# Changing a minibinder's interface with a Nocardioides SCP2 domain

The surface covered by this binder consists of two helical stretches and the loop between them, where hydrophobic side chains lie among charged ones. It belongs to an SCP2 domain-containing protein from unclassified Nocardioides.

Target sequence: MSFFANAAEVDCYVGGVLRLAAIDPCLGPQLAEASLNLRLVCSDPPACLTVGLFDPVAVGLSDDPMTVDVELACEADFLDGYFRGRHNLVEALARGEVVARGRVSKVLKLIPVIEQTFPYYRRIIAVKDRAAFTAPGAPS

Starting minibinder, 68 residues: SLTAKDLEIERLAKKKKKELEKELNELLDEADRDPENGEKIDEKVYEVIKKIGKAAEILKYLKRKRNS

Computed backbone of the complex, before any changes:
Amino acid sequence: MSFFANAAEVDCYVGGVLRLAAIDPCLGPQLAEASLNLRLVCSDPPACLTVGLFDPVAVGLSDDPMTVDVELACEADFLDGYFRGRHNLVEALARGEVVARGRVSKVLKLIPVIEQTFPYYRRIIAVKDRAAFTAPGAPS
Amino acid sequence: SLTAKDLEIERLAKKKKKELEKELNELLDEADRDPENGEKIDEKVYEVIKKIGKAAEILKYLKRKRNS
């Protein structure tokens, strides 16, 4: 069973951490310096996030087939694990766990900036983790 | 457990992976300095990623063998 229930949850948490980073006075400018359109396409659940790393930074669900600089495709569970700090992106690309098309070097240059968002992700995803713990039928 | 030959293979794979990671970072810096040729440089980036993956696969195999 996948961790995210639907595209709205992927946008809420993965999109959410990027939106939080975008308004951070330290991280926001570093993200905007990338000058990059990125598409994150995931499965289980199917979701497509467009990430515009310009001033202002913009993140959201989109099915618009616009041209982007780089597209990353993976399972949605990979995104959760990545933002929890459990995955190395270079090795994931090497194994085919993430498939990149386009300007991959621009994404790899961003890794140190994105890693600074991991504490924010852990805070916001804890809301979902706690909700799952207290849901009807959950182990007490 | 690892044989003496396995230990030498592990040493060489770790060394190669480190060299490839350095090469990767140099390519990323080159792409940043020369945006006009960034797509051409990215072709090399994809190839280095593949080589890093092969070295990492060897190290993963040896880690499992050590623990068996």
């Amino acid at each position: 069973m996948s961790f995210f229930a639907n595209a709205a949850e992927v946008d809420c948490y993965v999109g959410g951490v990027l939106r939080l980073a975008a308004i951070d006075p330290c991280l926001g400018p570093q993200l905007a310096e990338a000058s990059l359109n990125l598409r994150l396409v995931c499965s289980d659940p199917p979701a497509c996030l467009t990430v515009g790393l310009f001033d202002p930074v913009a993140v959201g669900l989109s099915d618009d087939p616009m041209t982007v600089d780089v597209e990353l495709a993976c399972e949605a569970d990979f995104l959760d694990g990545y933002f929890r700090g459990r995955h190395n992106l270079v090795e994931a690309l090497a194994r085919g766990e993430v498939v990149a098309r386009g300007r991959v070097s621009k994404v790899l240059k961003l890794i140190p900036v994105i890693e600074q968002t991991f504490p924010y992700y852990r805070r916001i995803i804890a809301v979902k983790d706690r909700a799952a713990f207290t849901a009807p039928g959950a182990p007490s | 457990s690892l044989t003496a030959k396995d230990l030498e293979i592990e040493r060489l794979a770790k060394k190669k992976k480190k060299e490839l990671e350095k090469e990767l970072n140099e390519l990323l810096d080159e792409a940043d300095r020369d945006p006009e040729n960034g797509e051409k440089i990215d072709e090399k980036v994809y190839e280095v990623i593949k080589k890093i993956g092969k070295a990492a696969e060897i190290l993963k195999y040896l880690k499992r063998k050590r623990n068996s």

On the target, V90, E91, L93, A94 and R95 form one helical stretch, G102 and R103 lie in the loop, and V104, S105, L108 and K109 form the other stretch. The binder met them with its first and second helices. All structures and binding outcomes here are computational predictions rather than experimental measurements.

Each candidate was made from the best design so far, the baseline, and compared with it. All changes are in the binder, and residues numbered 90 or above are the target's.

## 1. L28->R + D42->S

In the first helix, L28 rested against target S105, L108 and K109. In the second, D42 formed a salt bridge with R103 and hydrogen bonds to S105 and the V104 and S105 backbone. The calculation strongly disfavored this candidate, yielding no reliable binding arrangement. Arginine may have been repelled by K109, while serine lacks the charge to pair with R103.

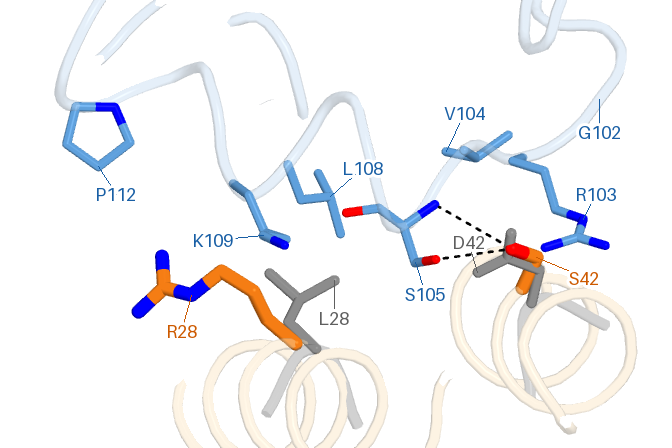
L28->R and D42->S near target R103, S105, L108 and K109, with old side chains gray, new ones orange and target residues blue. In every panel, a dashed line is a polar contact in that particular model; some don't hold up in repeat predictions, and the text doesn't count them.

## 2. E39->D + I49->Y

On the second helix, E39 grazed target R103 and I49 lay against L93 and A94. The predicted effect was negative. Yet D39 gained a salt bridge with R103, Y49 additionally reached V90 and V104, and binder A56 met E91. These gains do not explain the result, though the ring may have been too bulky.

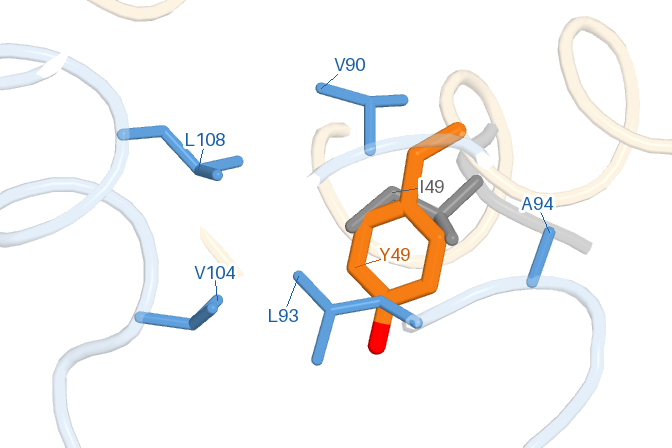
I49->Y among target V90, L93, A94 and V104.

## 3. L28->V + I49->V

Valine replaced both the leucine against target S105, L108 and K109 and the isoleucine against L93 and A94. This was a better predicted binder and became the baseline. V28 kept the same partners, and V49 added V90. Binder L24 reached L108 and A56 reached E91, although D29 lost its salt bridge with K109. Smaller side chains may have let the helices settle more snugly.

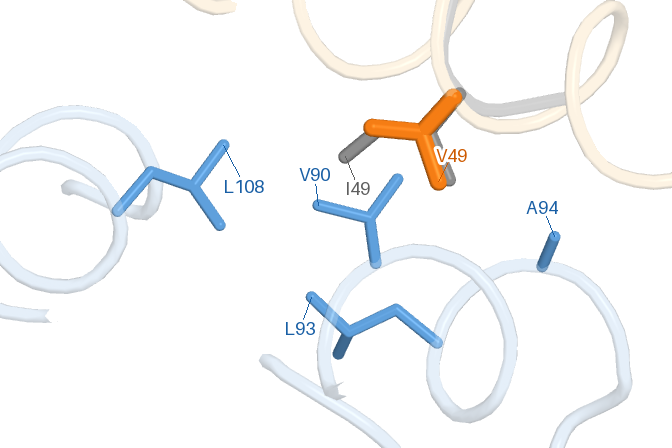
I49->V beside target V90, L93 and A94.

## 4. G38->D + D42->Y

G38, in the second helix, only brushed target R103, whereas D42 paired with that arginine and hydrogen-bonded to S105 and the V104 backbone. The changes were computed to be very unfavorable. No convincing complex emerged, plausibly because a large, neutral ring cannot reproduce the bonds of a compact carboxylate.

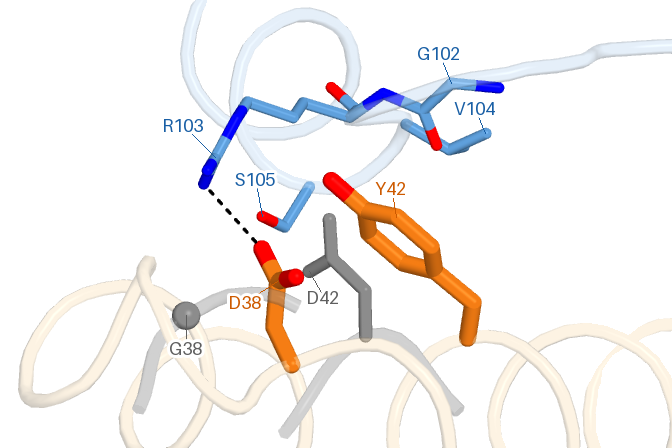
G38->D and D42->Y with target G102 through S105.

## 5. D42->E + A56->R

D42 engaged target R103 through S105, and A56, farther along the second helix, touched E91. The modelled interaction got much weaker. E42 nevertheless retained the salt bridge and hydrogen bonding, and R56 paired with E91, while binder V45 left V104. The cost may have come from accommodating a longer acid, or from R56 lying near the likewise positive R95.

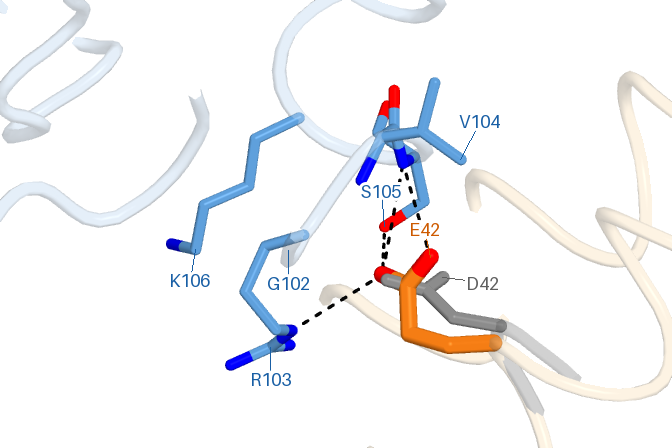
D42->E next to target R103, V104 and S105.

## 6. D32->L + D42->Y

Both aspartates formed salt bridges, first-helix D32 with target K109 and D42 with R103. The result was a far poorer predicted binder that could not be placed with confidence. Removing acids from a positively charged stretch of the interface probably hurt, as may the loss of D42's hydrogen bonds.

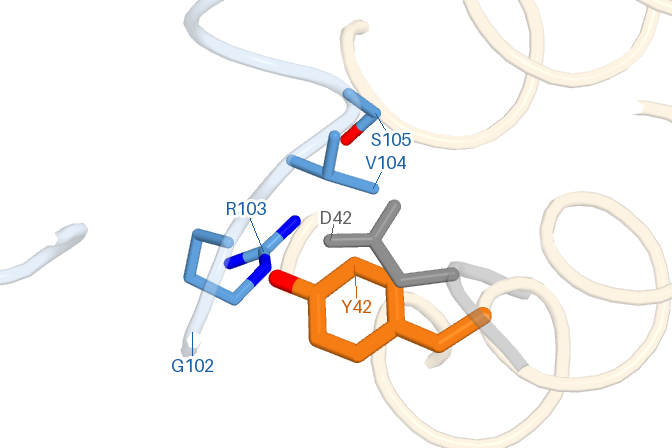
D42->Y, overlaid on the baseline's pose, near target G102 through S105.

## 7. K17->N + Y46->Q

K17, in the first helix, paired with target E91. Y46, in the second, touched V104 and hydrogen-bonded to the backbone of A100 and G102. The predicted effect was strongly negative. N17 made no lasting contact, Q46 kept only V104, and binder D42 gained packing against V104 as V45 lost it. The missing polar bonds may be responsible, but the changes cannot be separated.

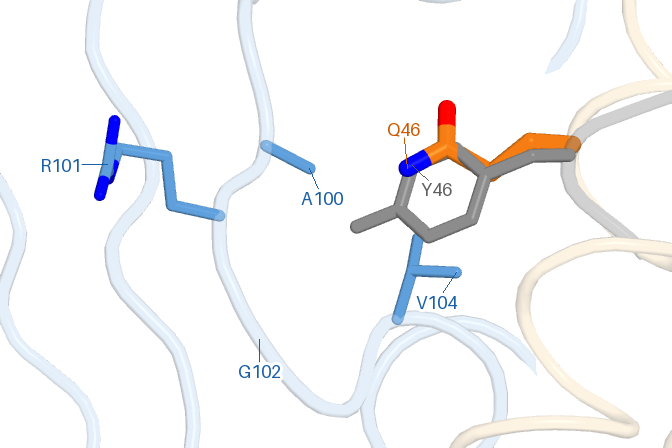
Y46->Q beside target A100, G102 and V104.

## 8. V49->I + G53->I

V49 nestled against target V90, L93 and A94, while G53, a turn away, scarcely reached A94. The calculation disfavored the pair. I49 held only L93, and I53 pressed on A94. Binder I52 shifted from V90 to A94, and A56 lost E91, suggesting that added bulk displaced the second helix.

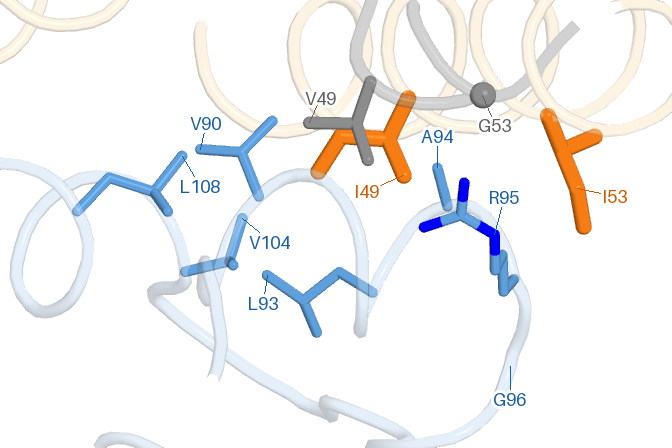
V49->I and G53->I facing target V90, L93 and A94.

## 9. K17->Q + L24->G

K17 supplied a salt bridge to target E91, and L24, also in the first helix, covered V90 and L108. The modelled interaction became far weaker. Neither replacement held a steady contact. Binder K60 picked up E91, but V28 lost L108, D32 stopped packing against K109, and Y46 lost its bond to G102. Glycine probably removed hydrophobic cover and may have loosened the helix.

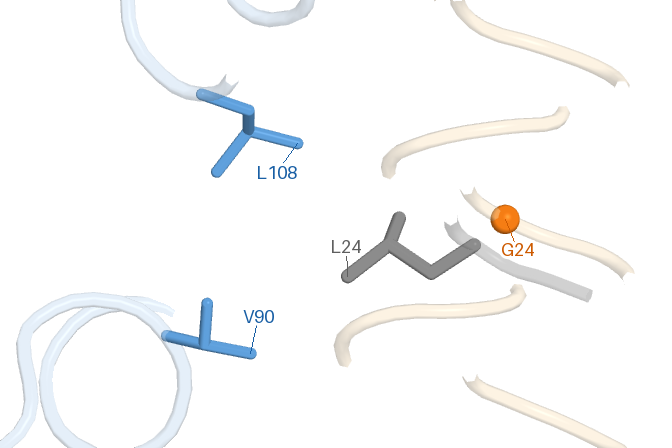
L24->G opposite target V90 and L108.

## 10. L24->R + V28->R

L24 and V28 together covered target V90, S105, L108 and K109. This candidate was computed to be highly unfavorable, with no dependable bound structure. The arginines would probably bring positive charge onto hydrophobic surface and close to K109.

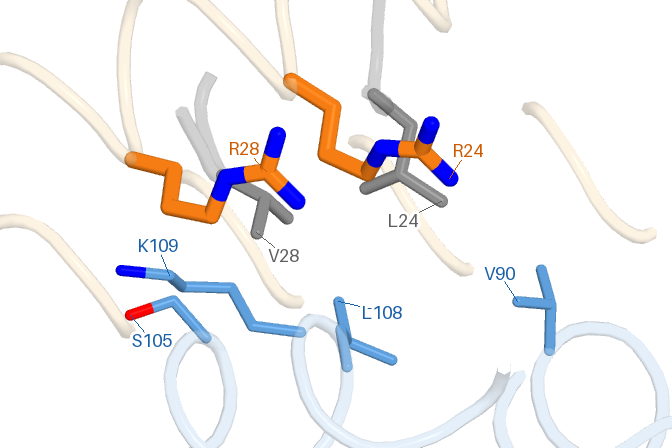
L24->R and V28->R with target V90, S105, L108 and K109.

## 11. L24->F + V49->D

L24 lay against target V90 and L108, and V49 against V90, L93 and A94. Predicted binding was much poorer, and the binder's position became uncertain. Burying aspartate among nonpolar groups is a likely cause, since it gives up water without gaining a partner. Phenylalanine may also have crowded its site.

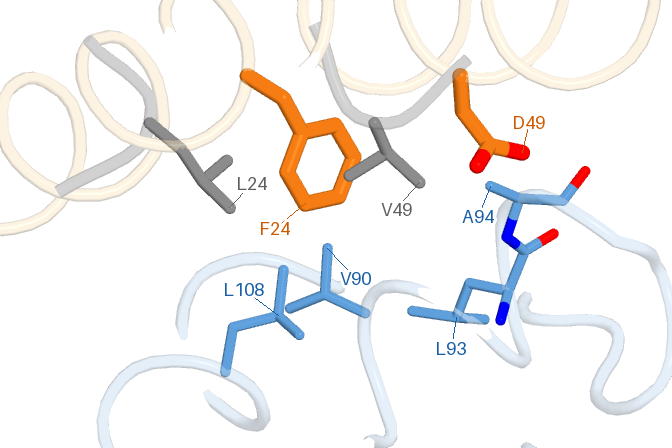
L24->F and V49->D among target V90, L93, A94 and L108.

## 12. G38->Q + D42->Y

G38 sat at the fringe of target R103, beside D42's salt bridge and hydrogen bonds. The calculation heavily disfavored the changes and found no trustworthy arrangement. Tyrosine at 42 had now given this result with three different companions, which points toward it as the shared cause.

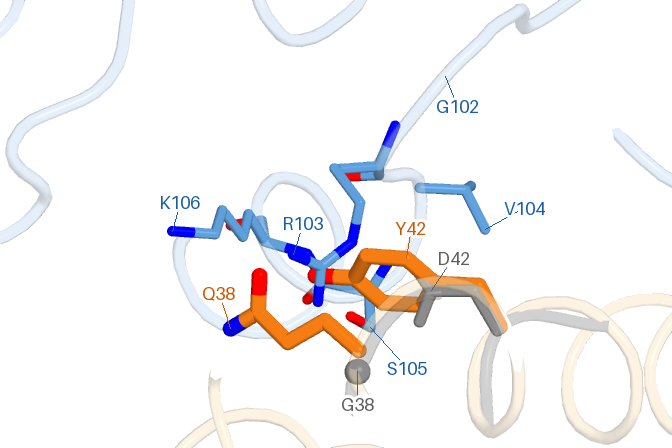
G38->Q and D42->Y, superimposed on the baseline's pose, near target R103, V104 and S105.

## 13. V45->S + G53->Y

Along the second helix, V45 contacted target V104 and G53 skimmed A94. The predicted effect was sharply negative, leaving no well-defined complex. Serine would offer V104 less hydrophobic surface, and tyrosine may not fit where glycine had been.

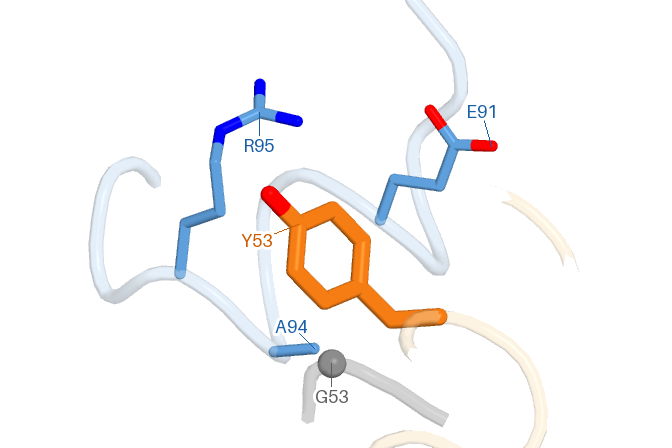
G53->Y near target E91, A94 and R95.

## 14. A31->L + Y46->A

First-helix A31 lightly touched target R103 and S105, while Y46 engaged V104 and the A100 and G102 backbone. The modelled interaction weakened greatly. A46 had no stable partner. L31 reached S105, but binder V28 and D42 stopped packing there, and D42 lost its bond to the V104 backbone. Leucine may have crowded its neighbors while alanine left a gap.

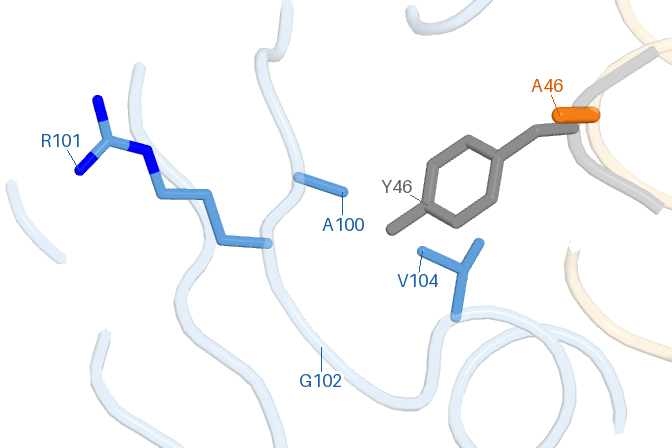
Y46->A with target A100, G102 and V104.

## 15. D32->Q + K54->A

D32 formed a salt bridge with target K109, whereas second-helix K54 had no persistent contact. The predicted effect was roughly neutral, and the baseline stayed. Q32 hydrogen-bonded to K109 and binder D29 regained its salt bridge there, perhaps compensating for the lost charge. A54 remained unengaged.

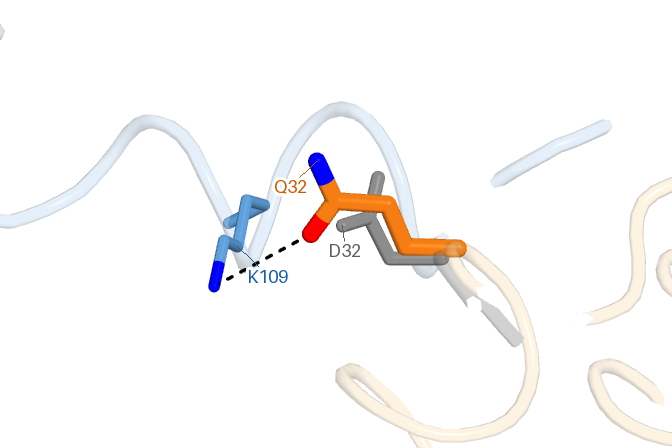
D32->Q beside target K109.

## 16. V28->L + Y46->E

V28 touched target S105, L108 and K109, and Y46 joined V104 packing with bonds to the A100 and G102 backbone. The calculation favored this candidate, making it the baseline. L28 kept the same partners, and E46 touched V104 without those bonds. Binder D29 paired with K109 and D42 gained V104 packing, while L24 lost L108 and V45 lost V104. Glutamate may suit the positive surroundings of R103, although it formed no salt bridge and was not tested alone.

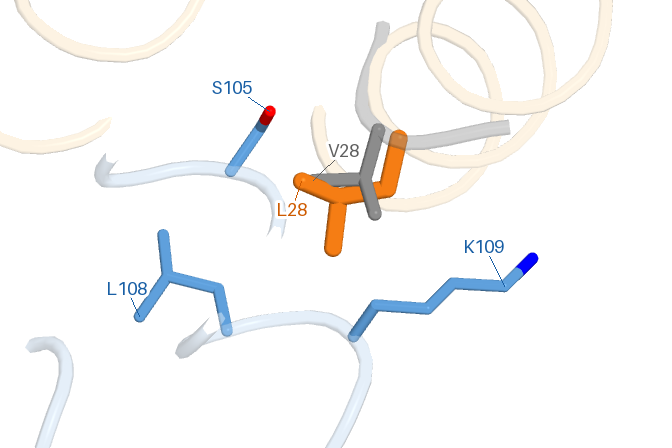
V28->L against target S105, L108 and K109.

## 17. V49->L + E57->R

V49 fitted against target V90, L93 and A94, and E57, later in the same helix, hardly touched R95. This was a much poorer predicted binder. L49 retained only A94, and R57 found no steady partner. Binder L24 and V45 recovered their lost contacts, but I52 moved from V90 to A94, E46 left V104, and D42 lost its bond to that residue's backbone. Leucine's shape may have shifted the helix, and R95 may have repelled the arginine.

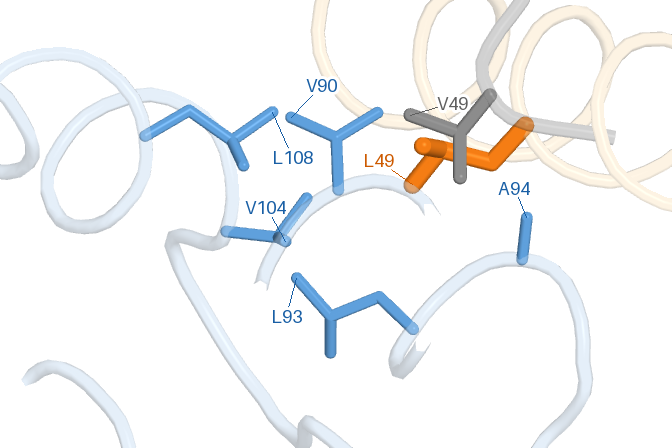
V49->L among target V90, L93, A94 and V104.

## 18. E57->D + K60->D

E57 had only marginal contact with target R95, and its second-helix neighbor K60 had no lasting partner. The modelled interaction was about unchanged, so neither change was kept. Both aspartates formed salt bridges with R95, but D60 also approached the negative E91, which may have offset the gain.

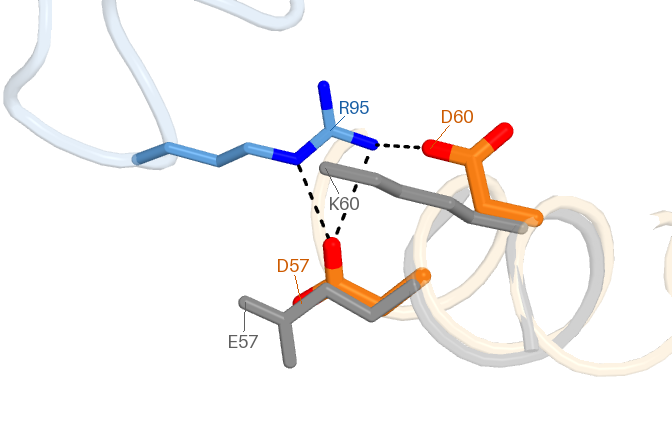
E57->D and K60->D near target R95.

## What this target wants from a binder

The best design was candidate 16, a far better predicted binder than the start. Because position 28 had returned to leucine, its net changes were Y46->E + I49->V.

Final sequence: SLTAKDLEIERLAKKKKKELEKELNELLDEADRDPENGEKIDEKVEEVVKKIGKAAEILKYLKRKRNS

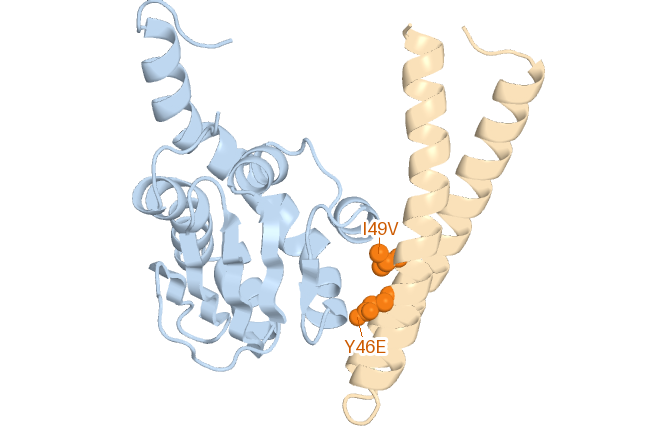
The final complex, with the target pale blue, the binder pale orange and the side chains from Y46->E + I49->V as orange spheres.

The predictions favor a closely fitted hydrophobic center. In the confidently modelled final interface, binder V49 covered target V90, L93 and A94, L24 and I52 met V90, and L28 lay across S105, L108 and K109. Valine appeared best at 49, while position 28 accepted valine or leucine.

Around that center, they favor aspartate at binder position 42, pairing with target R103 and hydrogen-bonding to V104 and S105. Every candidate that replaced it was strongly disfavored, even with glutamate, though each carried a second change. The favored design also had K17 and a small A56 facing target E91, D29 paired with K109, and glutamate at 46 against V104.

The calculations argue against charge at binder positions 24, 28 and 49, glycine at 24, added bulk at 49 or 53, and arginine near target R95. Extra salt bridges at the rim did not reliably improve predicted binding, so the fit of the center appears to matter more.